Mutating an antibody Fv against a type VI secretion amidase immunity protein

Target, from Flavobacteriales: MGIKMISTALCVFFSTIITAQTESVILKKYALHKCLSDNYKSADPSFISHDYSASYMFQIKNADYNKLNLLDKHIEETTSDYYKMGITENLEDSKANYIFWHCMDFYESKELNNYIRKLIGVTTKKKTSKK

Starting Fv: VH: QVQLVQSGAEVKKPGSSVKVSCKASGGTFTSYYIHWVRQAPGQGLEWIGRINPSSGSTNYNQKFKGRATITADKSTSTAYMELSSLRSEDTAVYYCARTDSSYSLYLHYWGQGTLVTVSS VL: QIQLTQSPSSLSASVGDRVTITCSASSSVVVVYWYQQKPGKAPKAWIYYTDDLESGVPSRFSGSGSGTDYTLTISSLQPEDFATYYCQQGDGFPGTFGGGTKVEIK

Computed backbone of the complex, before any changes:
């Protein structure tokens, strides 16, 4: 009943934690790609039209399409104006945009992180730990 | 320090229009959505609409579409809400509220409110 | 559009009581926000992302819920907690509000 059984239990625990982080990371990258893709459709469609990075969300086991629809709506309502933000700051280029900057801010935001955590049901484990 | 300072109370006649201002300070005006919410006497909160000051894009509660016009002036860091064809049921305190960022849907900061009274 | 129903619309309670306010959505949402409003004052941001307390909110406040059913709980009511509490759904626009729950001194 030795060291081998303890090591196996620890590996399973760490694997579960890594899987949860992977799902959150995949959904954040999906949200970033959707922000970029939707906004570049209005500003420069050819720039991103062949980027299929959003398809990596299929790595999530048992994806819930209702949750993805909620996420899509959240992204659209949050980021839909980014292609128009700051366009008057470059008078020499009528096609200027700042989509990348705004979408990266969205990607890095506490709001998106917290929204995805609630969407997928990952709680900050109660620090209550088993006493 | 974020502040939202609204214009003073107004008394209006039915059928007229009112334009309430909301001057924002503390932060970059174009980085945040400005929302308008009203509260009739003794009643709850009712969302009117929002503006993205950077783009000028607006969204409205369907109830107010056609009567409410929300605008923003970047040079003065001021948002405006105009309500036309006023009726007695439009008597309310009108609030502006601001999000914490352009990627937030949460109304973190609130103005002091503007009482609009529509006298019959 | 998602409708939020708060219960009760009002309640009377004594200092020290445990108070629970509910917010029910007409369809599933991901997060709700809570606001506190005192008479003659603007609403204050109170709880965000369902269960995160705004800075300066006492730890006797808590939020919980998922799907269609959300709650705000005050574990031991204090005199300064007498106010009206509003929920707001945070998933779509327009960001609809619940009807409010007025908490009064018994």
């Amino acid at each position: 009943m030795g060291i081998k059984m303890i090591s196996t239990a620890l590996c399973v625990f760490f694997s579960t934690i890594i899987t949860a982080q992977t799902e959150s990371v995949i959904l954040k990258k999906y949200a970033l790609h959707k922000c970029l893709s939707d906004n570049y459709k209005s500003a420069d469609p050819s720039f991103i039209s062949h980027d299929y990075s959003a398809s990596y969300m299929f790595q999530i086991k048992n994806a819930d399409y209702n949750k993805l629809n909620l996420l899509d709506k959240h992204i659209e309502e949050t980021t839909s104006d980014y292609y128009k933000m700051g366009i008057t700051e470059n008078l020499e280029d009528s096609k200027a945009n700042y989509i990348f900057w705004h979408c990266m801010d969205f990607y890095e935001s506490k709001e998106l992180n917290n929204y995805i955590r609630k969407l997928i049901g990952v709680t900050t484990k109660k620090k209550t730990s088993k006493k | 320090q974020v502040q939202l300072v609204q214009s003073g109370a107004e008394v209006k006649k039915p059928g007229s229009s009112v334009k309430v201002s909301c001057k924002a300070s503390g932060g970059t005006f174009t980085s945040y959505y400005i929302h308008w919410v009203r509260q009739a006497p003794g009643q709850g909160l009712e969302w009117i609409g929002r503006i993205n000051p950077s783009s000028g894009s607006t969204n409205y509660n369907q109830k107010f579409k056609g009567r409410a016009t929300i605008t923003a002036d970047k040079s003065t860091s001021t948002a405006y809400m105009e309500l036309s064809s006023l009726r007695s049921e439009d008597t309310a305190v009108y609030y502006c509220a601001r999000t914490d960022s352009s990627y937030s849907l949460y109304l973190h900061y609130w103005g002091q409110g503007t009482l609009v009274t529509v006298s019959s | 559009q998602i409708q939020l129903t708060q219960s009760p619309s009002s309640l009377s309670a004594s200092v020290g009581d445990r108070v629970t306010i509910t917010c029910s959505a007409s369809s599933s949402v991901v997060v709700v926000y809570w606001y506190q409003q005192k008479p003659g004052k603007a609403p204050k941001a109170w709880i965000y992302y369902t269960d995160d307390l705004e800075s300066g909110v006492p730890s006797r406040f808590s939020g919980s819920g998922s799907g269609t059913d959300y709650t705000l709980t005050i574990s031991s009511l204090q005199p300064e907690d007498f106010a009206t509490y509003y929920c707001q759904q945070g998933d779509g626009f327009p960001g609809t509000f619940g009807g409010g729950t007025k908490v009064e001194i018994k």

The site is mostly helical. The heavy chain (HC) meets the target around D81, K84, F106 and E111, the light chain (LC) covers L70 and the stretch around Y115 and K118, and both reach E77. Antibody residues carry HC or LC and are numbered sequentially along each chain, while unlabelled residues belong to the target. All structures and outcomes here are computed rather than measured. Each trial is compared with the reference, the best design so far.

Trial 1 combines HC S57D, LC S28L and LC G92N and is predicted to be harmless. HC D57 replaces a hydrogen bond to K84 with a salt bridge but puts negative charge beside D81, so the effects may cancel. LC N92 rests against K73, and LC L28 only grazes the target. The start remains the reference.

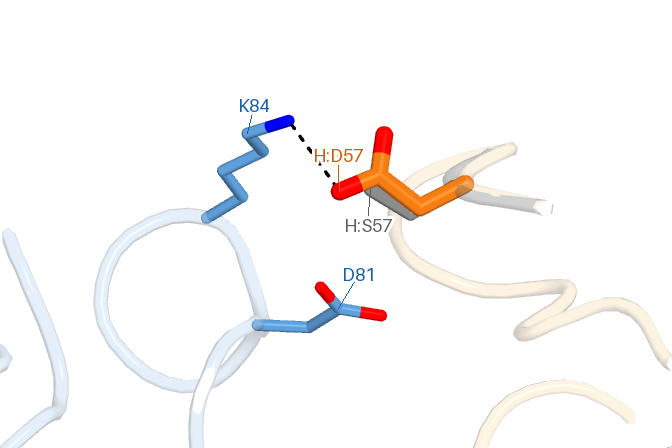
HC S57D, with the old side chain in gray, the new one in orange, and target D81 and K84 in blue. Dashes in these pictures mark polar contacts in a single prediction; the text follows the consensus of the predictions, so the two can differ.

In trial 2, HC Y103F, HC L105I and LC D51F are predicted to diminish binding sharply. No reliable pose emerges. Removing the LC D51 salt bridge to K118 is a plausible cause, though HC Y103, which lies against D105, F106 and S109, also loses its hydroxyl.

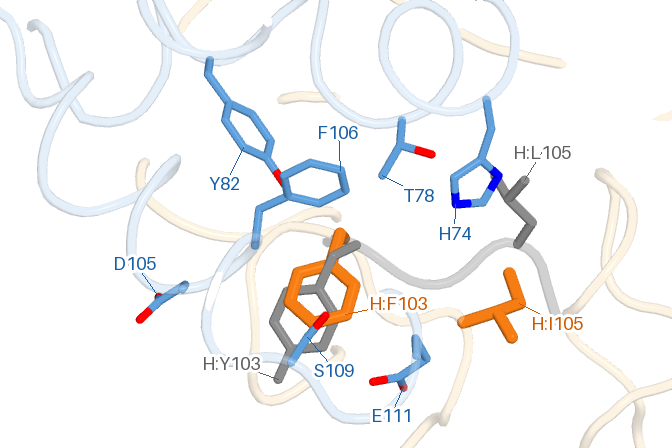
HC Y103F and HC L105I near target D105, F106, S109 and E111.

Trial 3, HC S57F alone, is expected to leave affinity about the same. The ring gives up the hydrogen bond to K84 and lies across S80, D81 and K84, apparently an even trade. It is not kept.

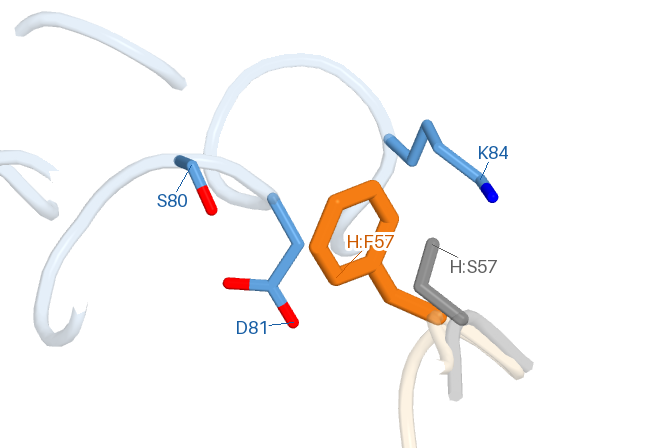
HC S57F with target S80, D81 and K84.

With HC T30F, HC S55K and HC S104E in trial 4, the modelled interface deteriorates badly. The complex is too uncertain to read. In the reference, HC S55 hydrogen-bonds to D81 beside K84, and the HC S104 backbone bonds to E111, so both new charges may meet repulsion.

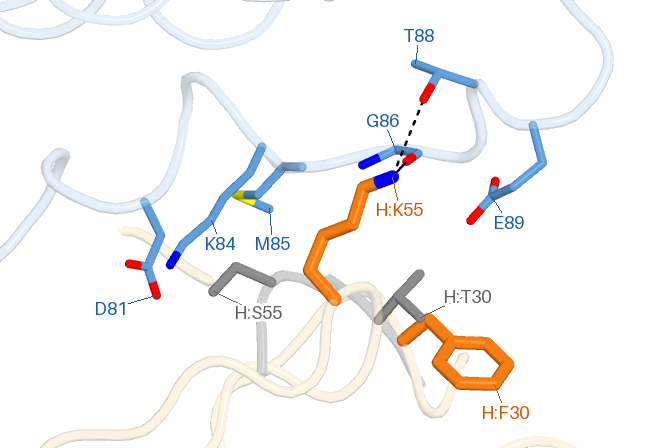
HC S55K and HC T30F with target D81, K84 and M85.

Trial 5 pairs HC S55A with HC S102P and is predicted to boost binding. HC A55 still touches D81 and K84 but cannot hydrogen-bond through its side chain, while HC Y33 gains a bond to D81. Bonds from HC S57 to K84 and HC S104 to E111 disappear. HC P102 only brushes T78, so the contacts do not clearly explain the gain, though proline might stiffen the loop. Both mutations enter the reference.

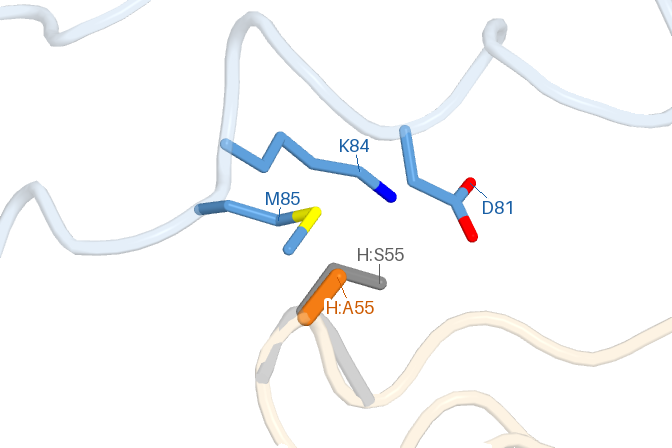
HC S55A beside target D81, K84 and M85.

HC S101R and HC Y103R, in trial 6, are expected to reduce affinity greatly. They replace a serine hydrogen-bonded to E111 and a ring seated against D105, F106, S109 and E111. Two arginines may be too bulky despite the nearby acids, but there is no dependable pose to check.

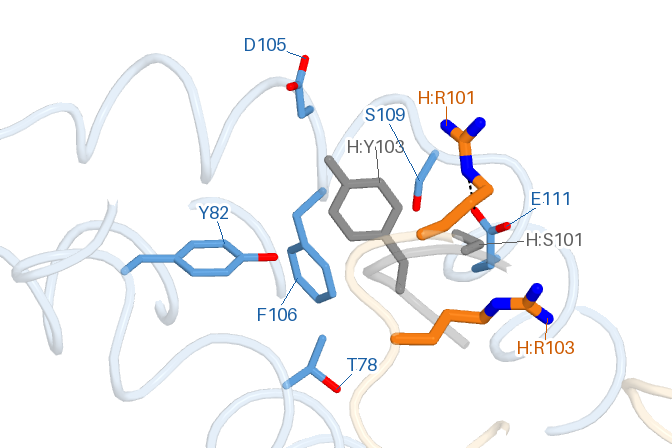
HC Y103R and HC S101R with target D105, F106 and E111.

Trial 7 brings HC Y103L, HC S104M and LC V30W, a set predicted to be very harmful. The binding geometry is unresolved. Leucine may not replace the ring's packing, and tryptophan may crowd the space LC V30 occupies among L70, Y115, K118 and L119.

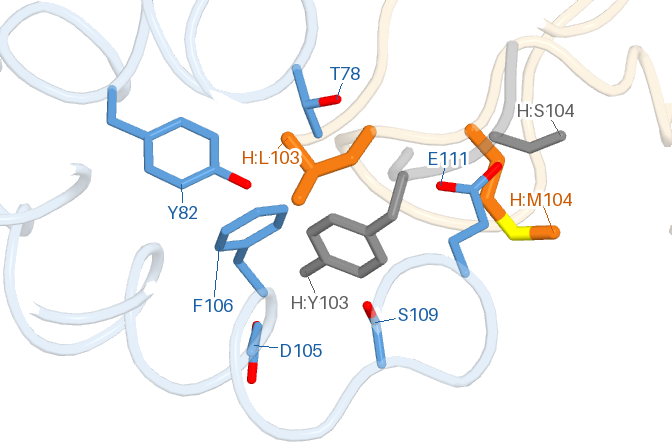
HC Y103L and HC S104M near target F106, S109 and E111.

In trial 8, HC S101K and LC D91Y are predicted to diminish binding severely. The original side chains hydrogen-bond to E111 and Y115, respectively. Larger ones could disrupt both contacts, although the model gives no trustworthy placement.

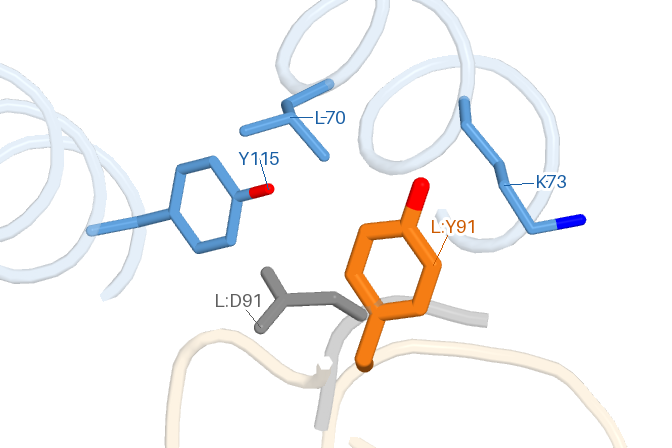
LC D91Y with target L70, K73 and Y115.

Trial 9, HC S54Y with HC S101T, leaves the modelled interface about as good as before. HC Y54 settles on M85 and G86 and bonds to the G86 backbone, while HC T101 keeps the bond to E111. The pose shifts and LC D91 loses its bond to Y115, perhaps offsetting the gains. Neither mutation is kept.

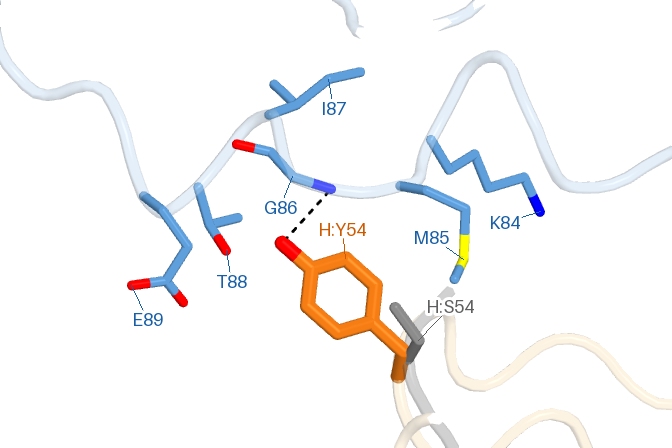
HC S54Y along target residues K84 to E89.

For trial 10, HC S101M and HC L105I are predicted to be harmful. Methionine touches E111 without serine's hydrogen bond, a likely cost, and HC I105 loses leucine's faint contact with H74 and E77.

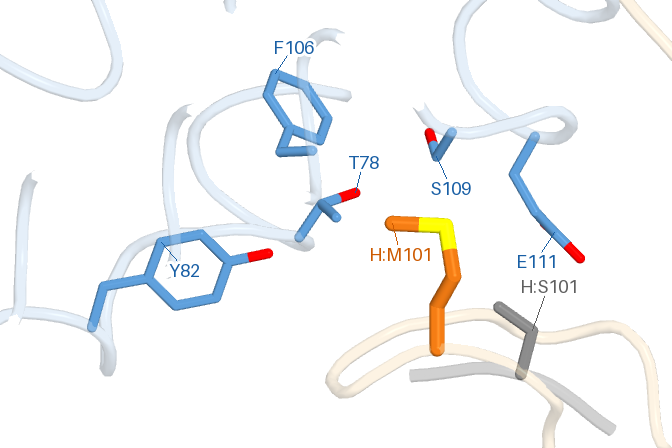
HC S101M with target F106, S109 and E111.

Trial 11 makes HC S57N and LC F93Y, and the modelled interface deteriorates. HC N57 preserves a hydrogen bond to D81, but LC Y93 loses the backbone bond to E77. HC D100 also comes close to the like-charged E111, and HC A55 leaves D81. Any of these could contribute.

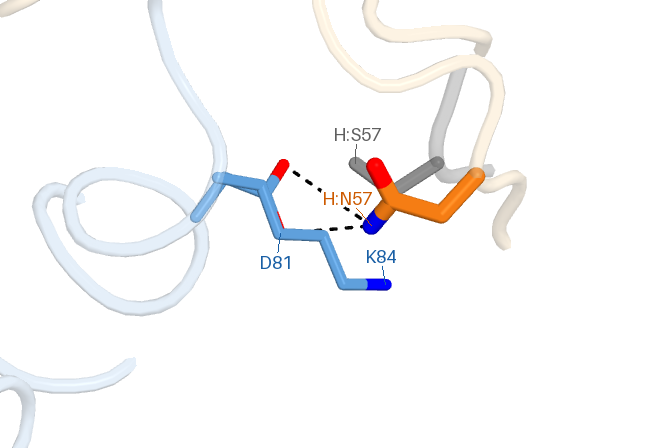
HC S57N beside target D81 and K84.

LC S28L alone, in trial 12, is expected to enhance affinity. Serine merely skims L70, whereas leucine reaches T124, and LC V30 gains contact with V122. Extra packing at the edge of the site probably helps. The same mutation brings no net gain in trial 1, where its partners and background differ. Here it joins the reference.

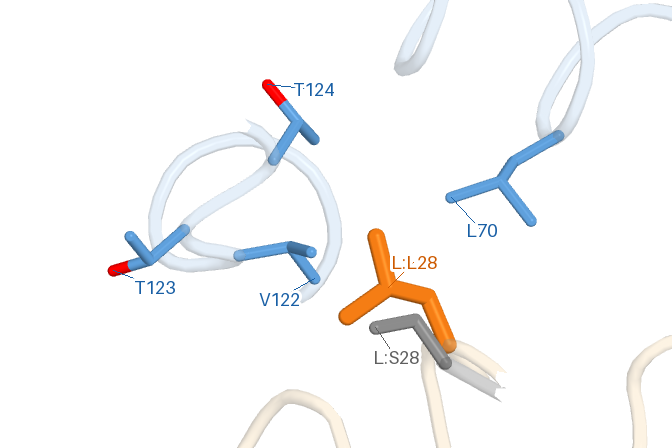
LC S28L with target L70, V122, T123 and T124.

Trial 13 combines HC F29S, HC A55S and HC Y106A and is predicted to be helpful. The restored HC S55 regains its hydrogen bond to D81 as HC S57 loses its own. The other two positions make no steady target contact before or after, but may let the loops adjust: LC D52 gains a salt bridge to R117, and HC Y103 reaches T78. No single mutation can be credited, and all three carry forward.

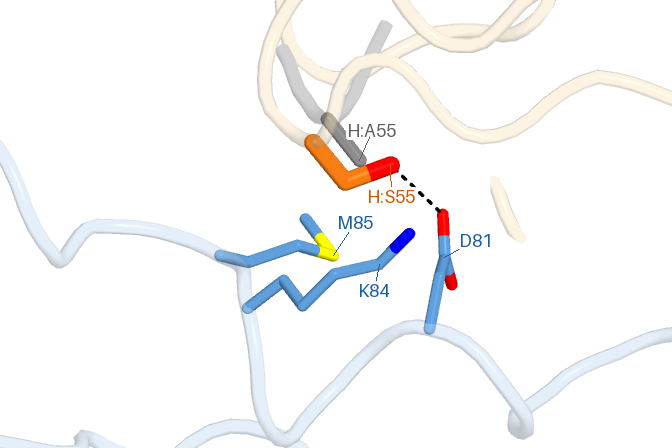
HC A55S near target D81, K84 and M85.

In trial 14, HC Y103V, LC T50E and LC G90L are expected to reduce affinity. Valine retains only F106 and S109 from tyrosine's broad footprint. LC E50 forms a salt bridge with K118, but those from LC D51 to K118 and LC D52 to R117 vanish, suggesting that the added acid competes with its neighbours.

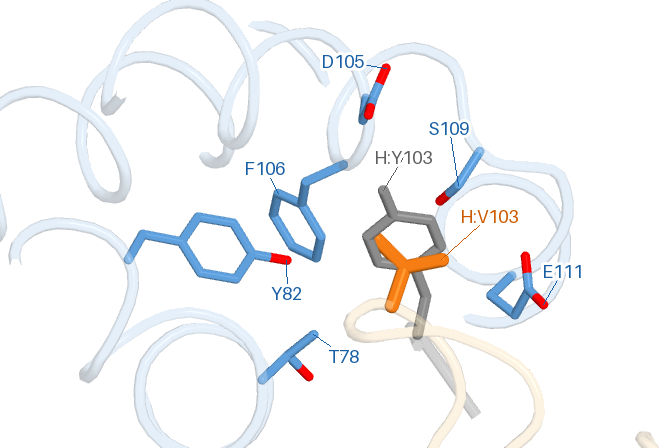
HC Y103V with target T78, D105, F106, S109 and E111.

With HC S101H, HC S104N and LC V31Y in trial 15, the modelled interface deteriorates. The contacts do not show why: histidine keeps the bond to E111, HC N104 stays marginal, and LC Y31 adds Y115 to its contact with K118.

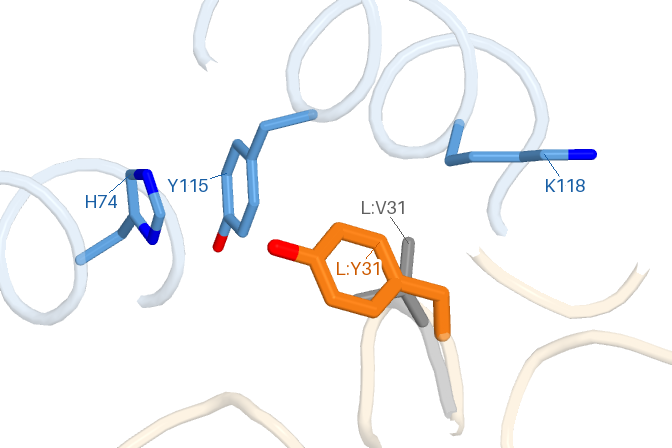
LC V31Y beside target H74, Y115 and K118.

Trial 16 pairs LC L28Y with LC F93Y and is predicted to diminish binding. LC Y28 lies against V122 and T124, where leucine now makes only light contact with the target. As in trial 11, however, LC Y93 loses the backbone bond to E77 and HC D100 approaches E111, which casts suspicion on the shared mutation.

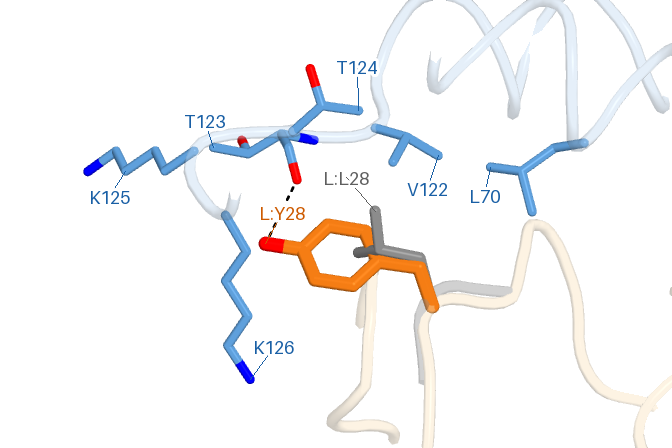
LC L28Y with target L70, V122 and T124.

The best design is that of trial 13, carrying HC F29S, HC S102P, HC Y106A and LC S28L. Its interface is modelled with confidence, and it is predicted to bind far better than the start.

Final Fv: VH: QVQLVQSGAEVKKPGSSVKVSCKASGGTSTSYYIHWVRQAPGQGLEWIGRINPSSGSTNYNQKFKGRATITADKSTSTAYMELSSLRSEDTAVYYCARTDSPYSLALHYWGQGTLVTVSS VL: QIQLTQSPSSLSASVGDRVTITCSASSLVVVVYWYQQKPGKAPKAWIYYTDDLESGVPSRFSGSGSGTDYTLTISSLQPEDFATYYCQQGDGFPGTFGGGTKVEIK

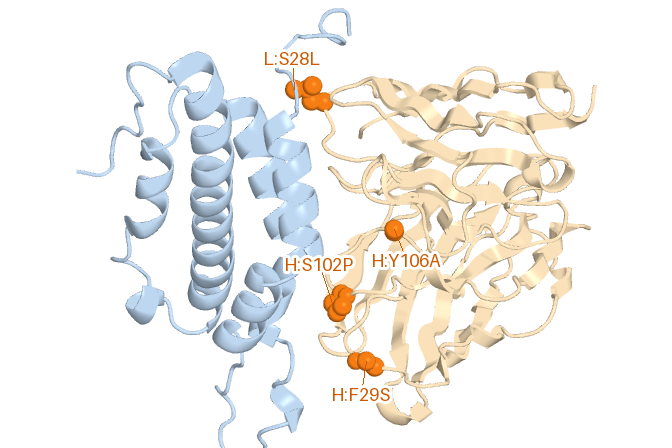
The final complex, with the target in pale blue, the binder in pale orange and side chains that differ from the start as orange spheres.

On this target, the predictions favor hydrogen bonds to three acids. D81 takes them from HC Y33, HC N52 and HC S55, E111 from a small hydroxyl side chain at HC 101, and E77 from the LC F93 backbone, with HC R50 holding the E77 backbone. They also favor broad tyrosine packing at HC 103, compact valines at LC 30 and LC 31, and aspartates at LC 51, LC 52 and LC 91 facing K118, R117 and Y115. Leucine suits LC 28, while HC 57 tolerates quite different side chains.

The predictions argue against long or bulky residues at HC 101, replacing HC Y103, tyrosine at LC 93, and removing or crowding the light-chain aspartates. Those warnings all come from combined mutations, so the blame on any one position remains an inference.